Researcher: The target is a bacterial YopX protein domain-containing protein.

Target sequence: MEKIIKHSGEKFKIRHYFDADVKKSIVDPDTGEIYERRLGDIEGIEIYSSTGELLGSFDYVDFENNKLIKKVIGQIY

Starting minibinder: GEEEEEYIARALKRIGIRILKIIMEAFGIEIEEDQIQVYMPSPDEVQVEFEINGHRFEFEIRFPKSFIKRLQ

Predicted structure:
Amino acid sequence: MEKIIKHSGEKFKIRHYFDADVKKSIVDPDTGEIYERRLGDIEGIEIYSSTGELLGSFDYVDFENNKLIKKVIGQIY
Amino acid sequence: GEEEEEYIARALKRIGIRILKIIMEAFGIEIEEDQIQVYMPSPDEVQVEFEINGHRFEFEIRFPKSFIKRLQ
């Protein structure tokens, strides 16, 4: 799912991503024991410049929250 | 030189931390900077990691060359 957001006269492309049931293997630094940590569902957005460059990916930034997305863009652009 | 590169790196890391704080504020979460891991995989890229209540937040930011030039 994609949309365009305008900021300071520039157009940015926003792509939604969703990854179900993400898991990560973790090694206990003290014991060497390997265990699995379930991170759950992870979703967020990718922000692209007007020239198509990926500017960043941001876990848990709501695709529908244009106000927050514009604040994030304002820190980079 | 090396001093300019260090200045730019500190500025980019600070921006990454600011972005995390903005996002966490949207969740109603106030965080301390010592809870945040920030590092640069490359001269134009910042990775920010944070964990609270078993949830891990990870952001990757690639700054455009034009933005980095403006810091100089």

All structures and binding effects here are predictions from computed interfaces, not measurements.

Which way, if any, does binding move on changing the binder's isoleucine 19 to serine, isoleucine 61 to phenylalanine and proline 64 to histidine?

Modeller: Downward, in the prediction, so the starting design remains the baseline. Ile19 and Ile61 both rest against the target's Phe58 and Ile76, and Pro64 against its Leu55. The mutant cannot be placed reliably. Disturbing that hydrophobic cluster is a plausible cause, but no single change can be blamed.

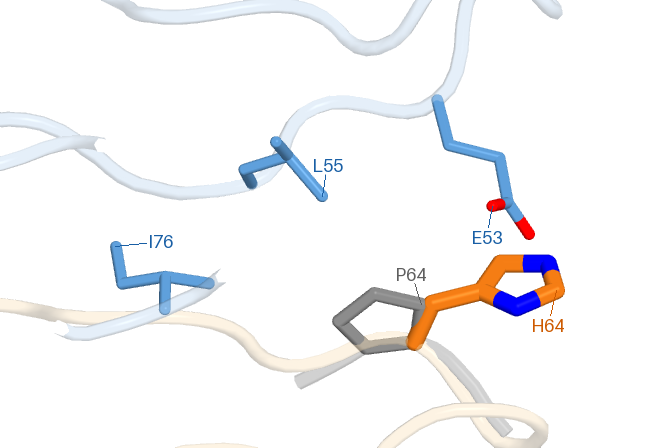
Proline 64 to histidine, overlaid on the earlier pose, with the old side chain gray, the new orange, and target Glu53, Leu55 and Ile76 blue. Here and below, any dashes link polar atoms that lie close in one sampled model; the discussion ignores those that don't recur across predictions.

Researcher: What does glutamate 51 to alanine in the binder do to the strength of the complex?

Modeller: Nothing notable is predicted, and Glu51 stays. Neither residue at this second-strand position keeps a steady contact with the target.

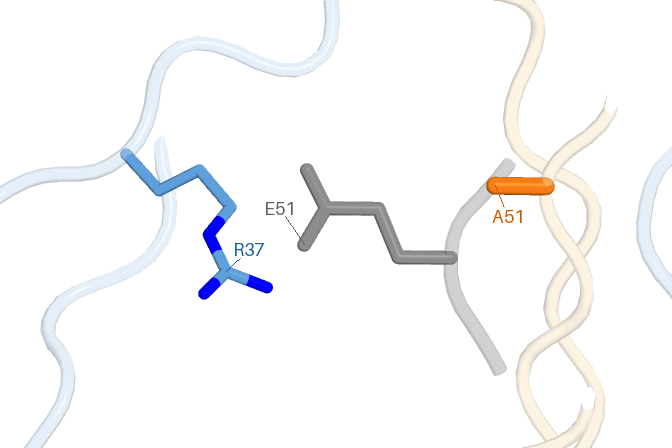
Glutamate 51 to alanine, with target Arg37.

Researcher: How does phenylalanine 57 to leucine alter the interaction?

Modeller: The modelled interaction is essentially unaltered, so Phe57 stays. Either hydrophobic side chain reaches from the binder's third strand to target Tyr60. A new contact between binder Arg56 and target Arg37 brings no evident benefit.

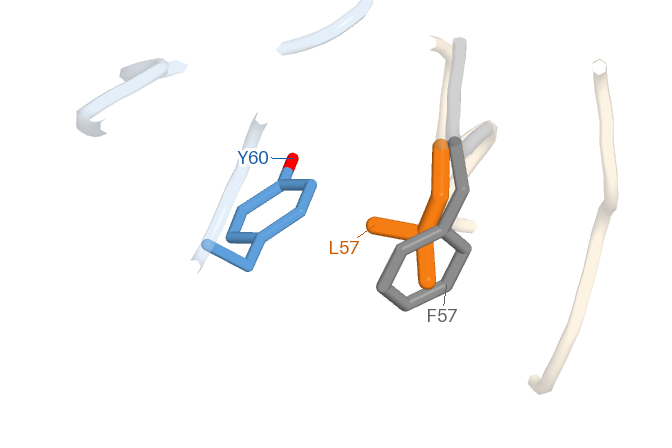
Phenylalanine 57 to leucine, with target Tyr60.

Researcher: In what direction would isoleucine 22 to arginine move binding?

Modeller: Downward, as computed, and the baseline stands. Ile22, on the binder's first helix, lies against target Lys71 and Gln75, while the mutant has no dependable pose. A positive charge beside that lysine may be unfavorable.

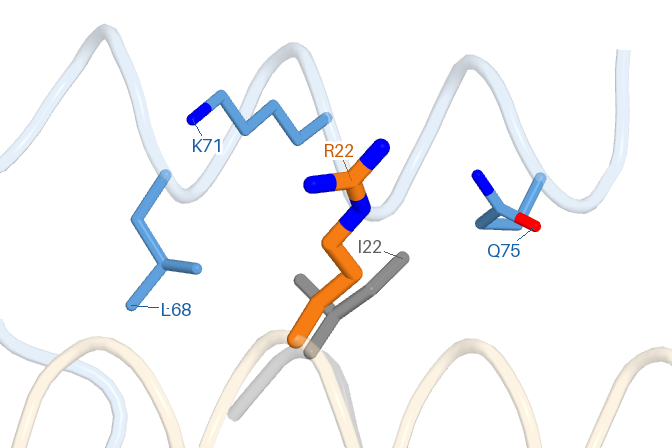
Isoleucine 22 to arginine, with target Leu68, Lys71 and Gln75.

Researcher: What does phenylalanine 67 to lysine do to the complex?

Modeller: It is predicted to strengthen it, and joins the baseline. Phe67, on the binder's second helix, contacts target Ile76. Lysine keeps that contact, reaches target Tyr77 and hydrogen-bonds to the backbone of target Gln75, so a long chain with a polar tip seems to suit this spot. Binder Phe63 also meets Ile76, while binder Pro64 leaves target Leu55.

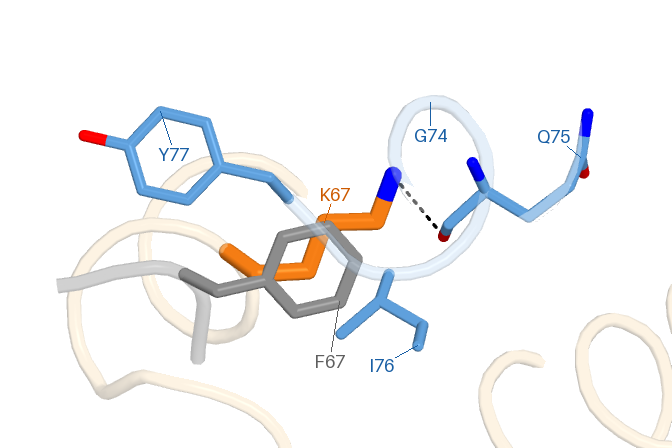
Phenylalanine 67 to lysine, with target Gln75, Ile76 and Tyr77.

Researcher: How does arginine 70 to alanine affect the interaction?

Modeller: It leaves the predicted interaction about the same, and Arg70 stays. Binder Arg70 and Lys67 lose their hydrogen bonds to the target backbone at Tyr77 and Gln75, respectively, suggesting that neither bond is essential.

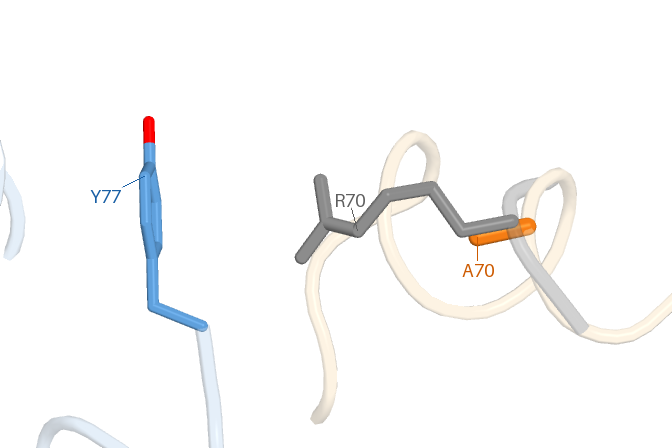
Arginine 70 to alanine, with target Tyr77.

Researcher: Where does binding go with isoleucine 19 to glutamine plus lysine 67 to tryptophan?

Modeller: Sharply downward in the prediction, so neither is kept. No reliable pose emerges. Glutamine would put a polar group among target Phe58, Val72 and Ile76, and tryptophan would add bulk beside target Tyr77. Either could be responsible.

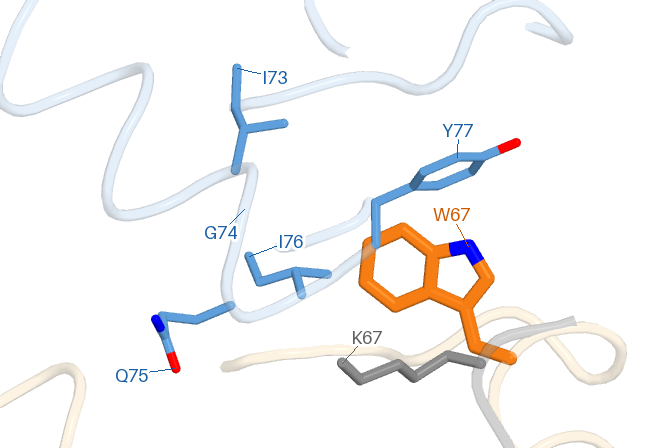
Lysine 67 to tryptophan, overlaid on the earlier pose, with target Gln75, Ile76 and Tyr77.

Researcher: What does arginine 56 to leucine do to the complex's strength?

Modeller: It strengthens the modelled complex and is carried forward. Arg56, on the binder's third strand, sits near the target's positively charged Lys24. Leucine only grazes target Lys24, Asp59 and Tyr60, so relief of repulsion is the likelier explanation.

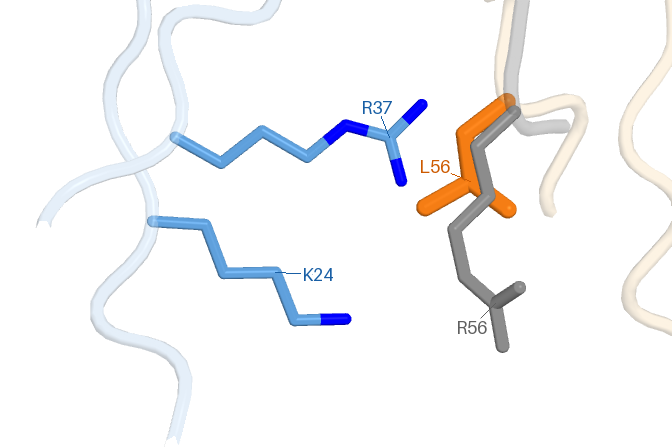
Arginine 56 to leucine, with target Lys24 and Arg37.

Researcher: How do glutamate 49 to tyrosine and glutamate 58 to valine together alter the interaction?

Modeller: The predicted interaction is enhanced, and both enter the baseline. Binder Tyr49 brushes target Ile26, whereas Glu49 has no steady partner. Binder Glu58 forms a salt bridge with target Lys24 and backbone hydrogen bonds with target Asp59, but brings its charge close to that aspartate. Valine simply rests against Lys24. Removing the repulsion may help, though the two changes cannot be separated.

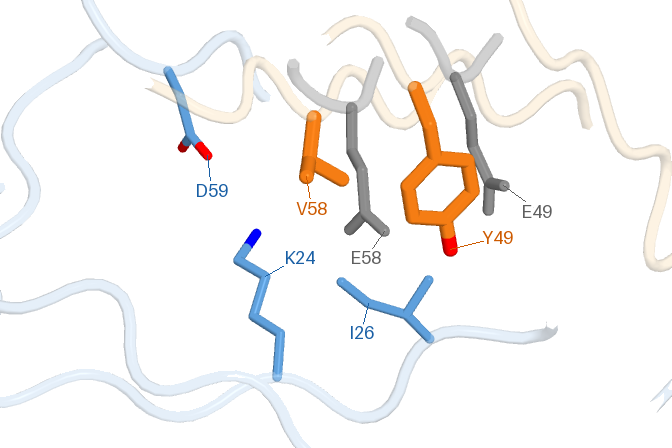
Glutamate 58 to valine and glutamate 49 to tyrosine, with target Lys24, Ile26 and Asp59.

Researcher: Which way does isoleucine 15 to threonine move binding?

Modeller: Downward, as modelled, so Ile15 stays. Both residues touch target Gln75 from the first helix. Binder Lys67 loses target Ile76, while binder Tyr39 and Tyr49 gain packing against target Val27 and Ile26. These mixed shifts do not clearly explain the drop.

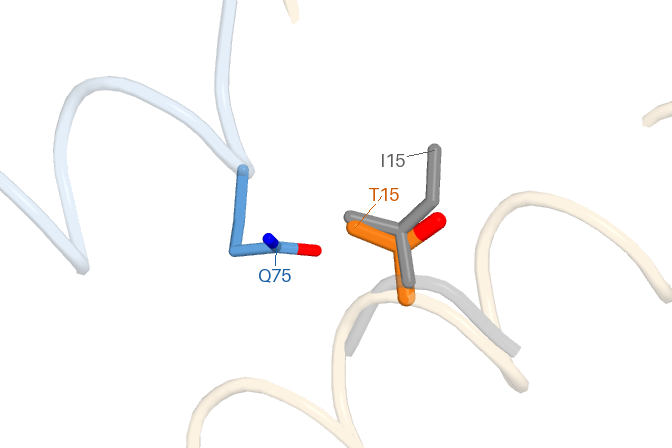
Isoleucine 15 to threonine, with target Gln75.

Researcher: What do isoleucine 22 to leucine, phenylalanine 59 to serine and arginine 62 to asparagine do to the complex?

Modeller: They are expected to strengthen it, and all three are kept. Leu22 retains target Lys71 but not Gln75, and Ser59 still touches target Phe58. Asn62 preserves the backbone pairing with target Leu55, now packing against it too and hydrogen-bonding to the backbone of target Leu54. Binder Ile23 trades target Val72 for Phe58. The credit belongs to the combination.

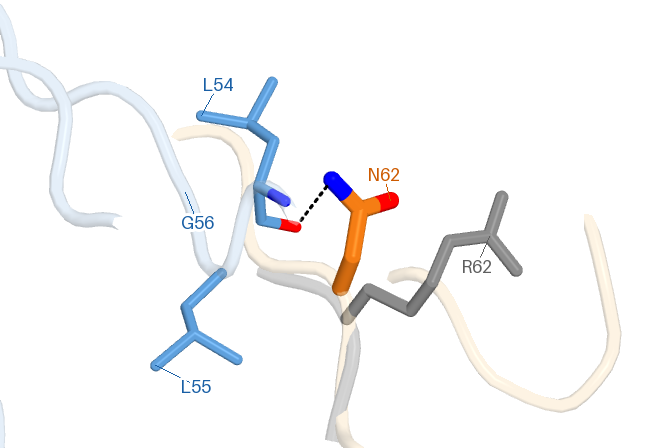
Arginine 62 to asparagine, with target Leu54, Leu55 and Gly56.

Researcher: How does proline 41 to leucine alter the interaction?

Modeller: The computed interaction is enhanced, making this mutant the baseline. Pro41, on the binder's first strand, has no steady contact, and leucine only skims target Val27. However, binder Tyr39 gains target Gly32, and binder Gln47 engages target Ser25 and Ile26. Removing proline may let the sheet settle closer.

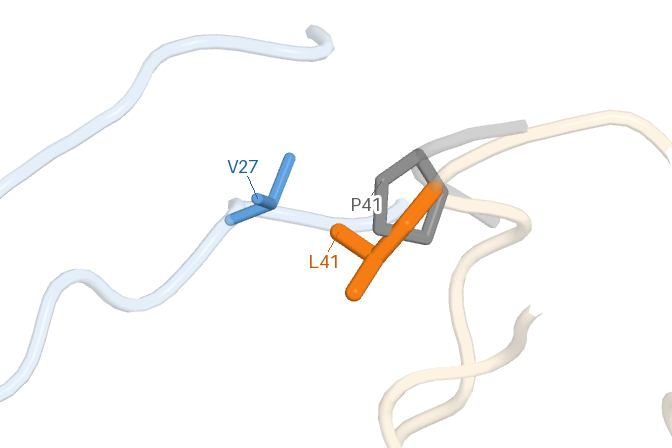
Proline 41 to leucine, with target Val27.

Researcher: In what direction does leucine 56 to asparagine take binding?

Modeller: Steeply downward, by prediction, so Leu56 stays. In the current baseline it nestles among target Ile26, Arg37 and Leu39. Asparagine trades that packing for a hydrogen bond to Arg37, and binder Tyr49 loses its bond to target Val27. The site appears to prefer a nonpolar side chain.

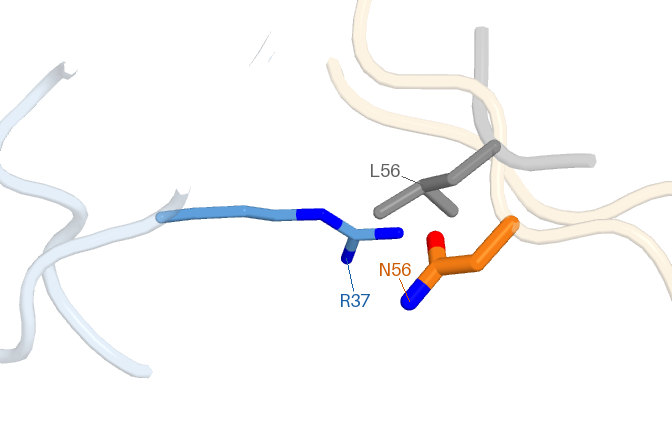
Leucine 56 to asparagine, with the old binder overlaid on the new pose beside target Arg37.

Researcher: What does tyrosine 39 to arginine do to the complex?

Modeller: It weakens the predicted complex and is dropped. Binder Tyr39 spans target Val27, Pro29 and Gly32. Arginine keeps Val27 and bonds to the backbone of target Ser25, which apparently cannot replace the ring's broad contact.

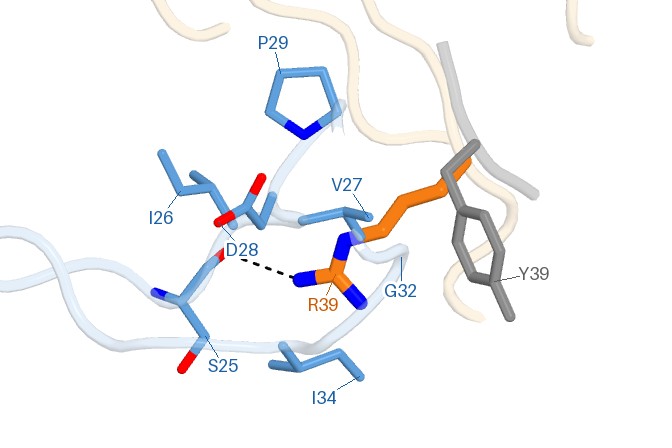
Tyrosine 39 to arginine, with target Ser25, Val27, Pro29 and Gly32.

Researcher: How does alanine 26 to serine affect the interaction?

Modeller: The modelled interaction is greatly diminished, so Ala26 stays. Both residues scarcely reach target Asn65 and Leu68, so local contacts offer no explanation. Binder Ile19 and Ile23 lose target Ile76 and Phe58, respectively, perhaps because serine suits the first helix less well.

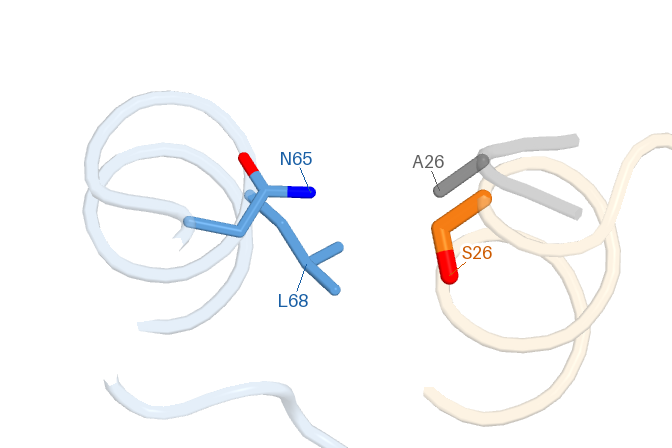
Alanine 26 to serine, with target Asn65 and Leu68.

Researcher: Which way would tyrosine 49 to phenylalanine move binding?

Modeller: Far downward, as computed, and Tyr49 remains. It lies against target Ile26 and hydrogen-bonds to the backbone of target Val27. Without the hydroxyl, the ring meets target Lys24 instead, the pose shifts, and binder Arg18 loses its bond to target Gln75. The hydroxyl probably helps position the binder.

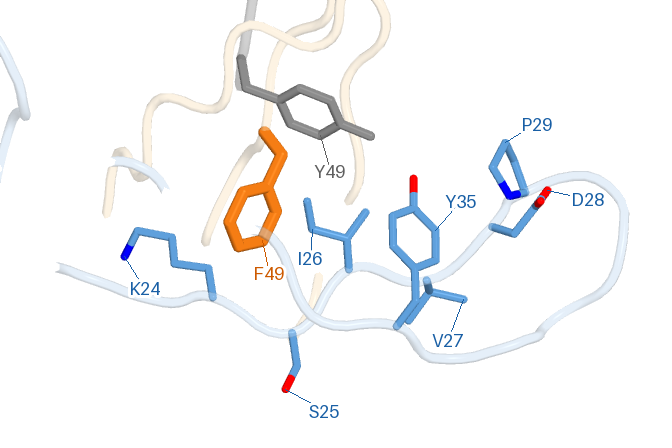
Tyrosine 49 to phenylalanine, with target Lys24, Ile26 and Val27.

Researcher: What do isoleucine 19 to valine, isoleucine 23 to leucine and arginine 70 to tyrosine do to the complex?

Modeller: They are predicted to weaken it greatly, and none is kept. The shorter Val19 misses target Ile76, Leu23 adds target Leu68, and Tyr70 lacks the bond to target Tyr77. Binder Arg18 also loses its bond to target Gln75. Since position 70 tolerates alanine, the first-helix changes are the likelier, though unproven, cause.

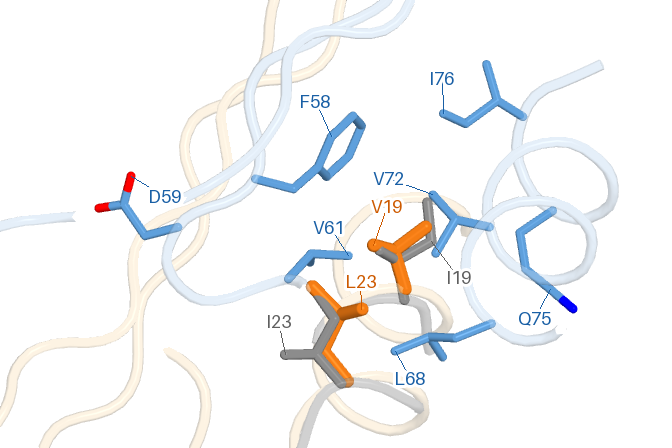
Isoleucine 19 to valine and isoleucine 23 to leucine, with target Phe58, Val61, Leu68, Val72 and Ile76.

Researcher: How do glutamate 4 to methionine, alanine 26 to serine and serine 59 to glycine alter the interaction?

Modeller: The predicted interaction is much diminished, and the baseline holds. Binder position 4 has no steady contact either way, while Gly59 loses target Phe58 and may loosen the third strand. Ser26 alone already causes a large drop, so the others' share is unclear.

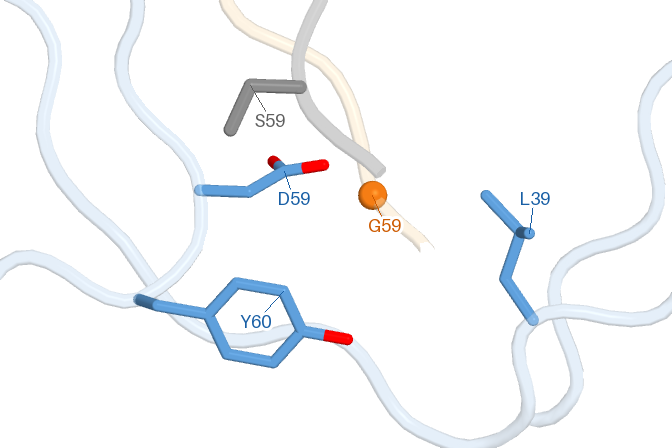
Serine 59 to glycine, with the old binder overlaid on the new pose beside target Leu39, Asp59 and Tyr60.

Researcher: Where does serine 59 to asparagine move binding?

Modeller: Downward, in the prediction, so Ser59 stays. Both residues touch target Phe58. Binder Asn62 and Pro64 gain contacts with target Leu54 and Leu55, while binder Tyr39 loses target Gly32, leaving the cause uncertain.

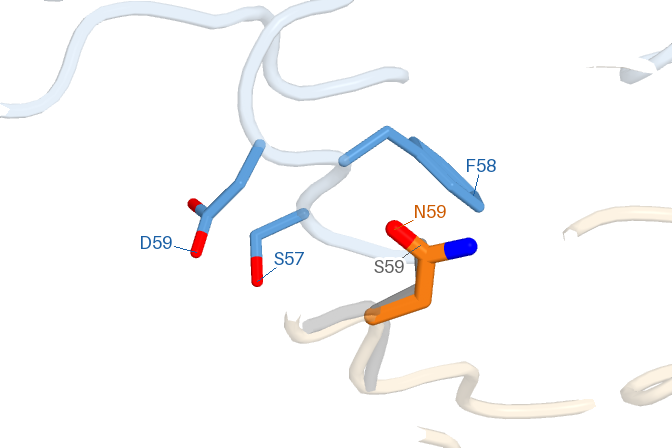
Serine 59 to asparagine, with target Ser57, Phe58 and Asp59.

Researcher: Which design comes out best?

Modeller: The baseline carrying Leu22, Leu41, Tyr49, Leu56, Val58, Ser59, Asn62 and Lys67. It is predicted to bind far better than the start, with a confidently modelled interface.

Its sequence: GEEEEEYIARALKRIGIRILKLIMEAFGIEIEEDQIQVYMLSPDEVQVYFEINGHLFVSEINFPKSKIKRLQ

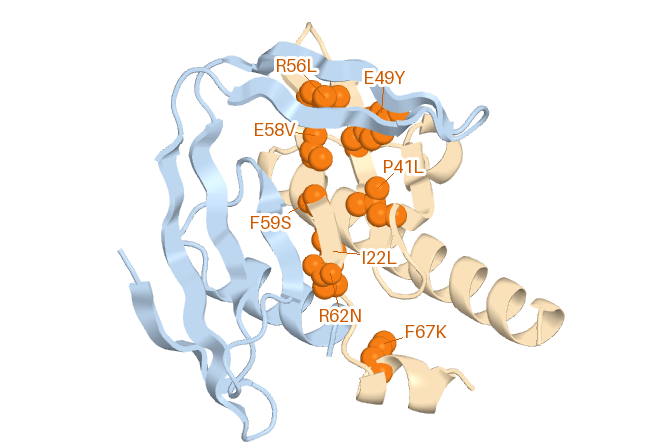
The whole final complex, with the target pale blue, the binder pale orange and side chains that differ from the start as orange spheres.

Researcher: What does this target want from a binder?

Modeller: The predictions favor a nonpolar helix face, with binder Ile15, Ile19, Leu22 and Ile23 covering the target around Phe58, Val72, Gln75 and Ile76, and alanine at binder position 26. Alongside it, the binder's third strand pairs with the target backbone at Leu55, Ser57 and Asp59, with serine preferred to asparagine at binder position 59.

Around target Ile26 and Val27, they favor a ring at binder position 39, leucine over proline at 41, tyrosine with its hydroxyl at 49 and leucine at 56. Near target Ile76, lysine is preferred to phenylalanine at binder position 67.

They argue against polar replacements at binder positions 15, 22, 26 and 56, and probably against shortening Ile19 or placing like charges beside target Lys24, Asp59 or Lys71. At binder positions 39 and 56, they favor keeping broad packing over trading it for a hydrogen bond.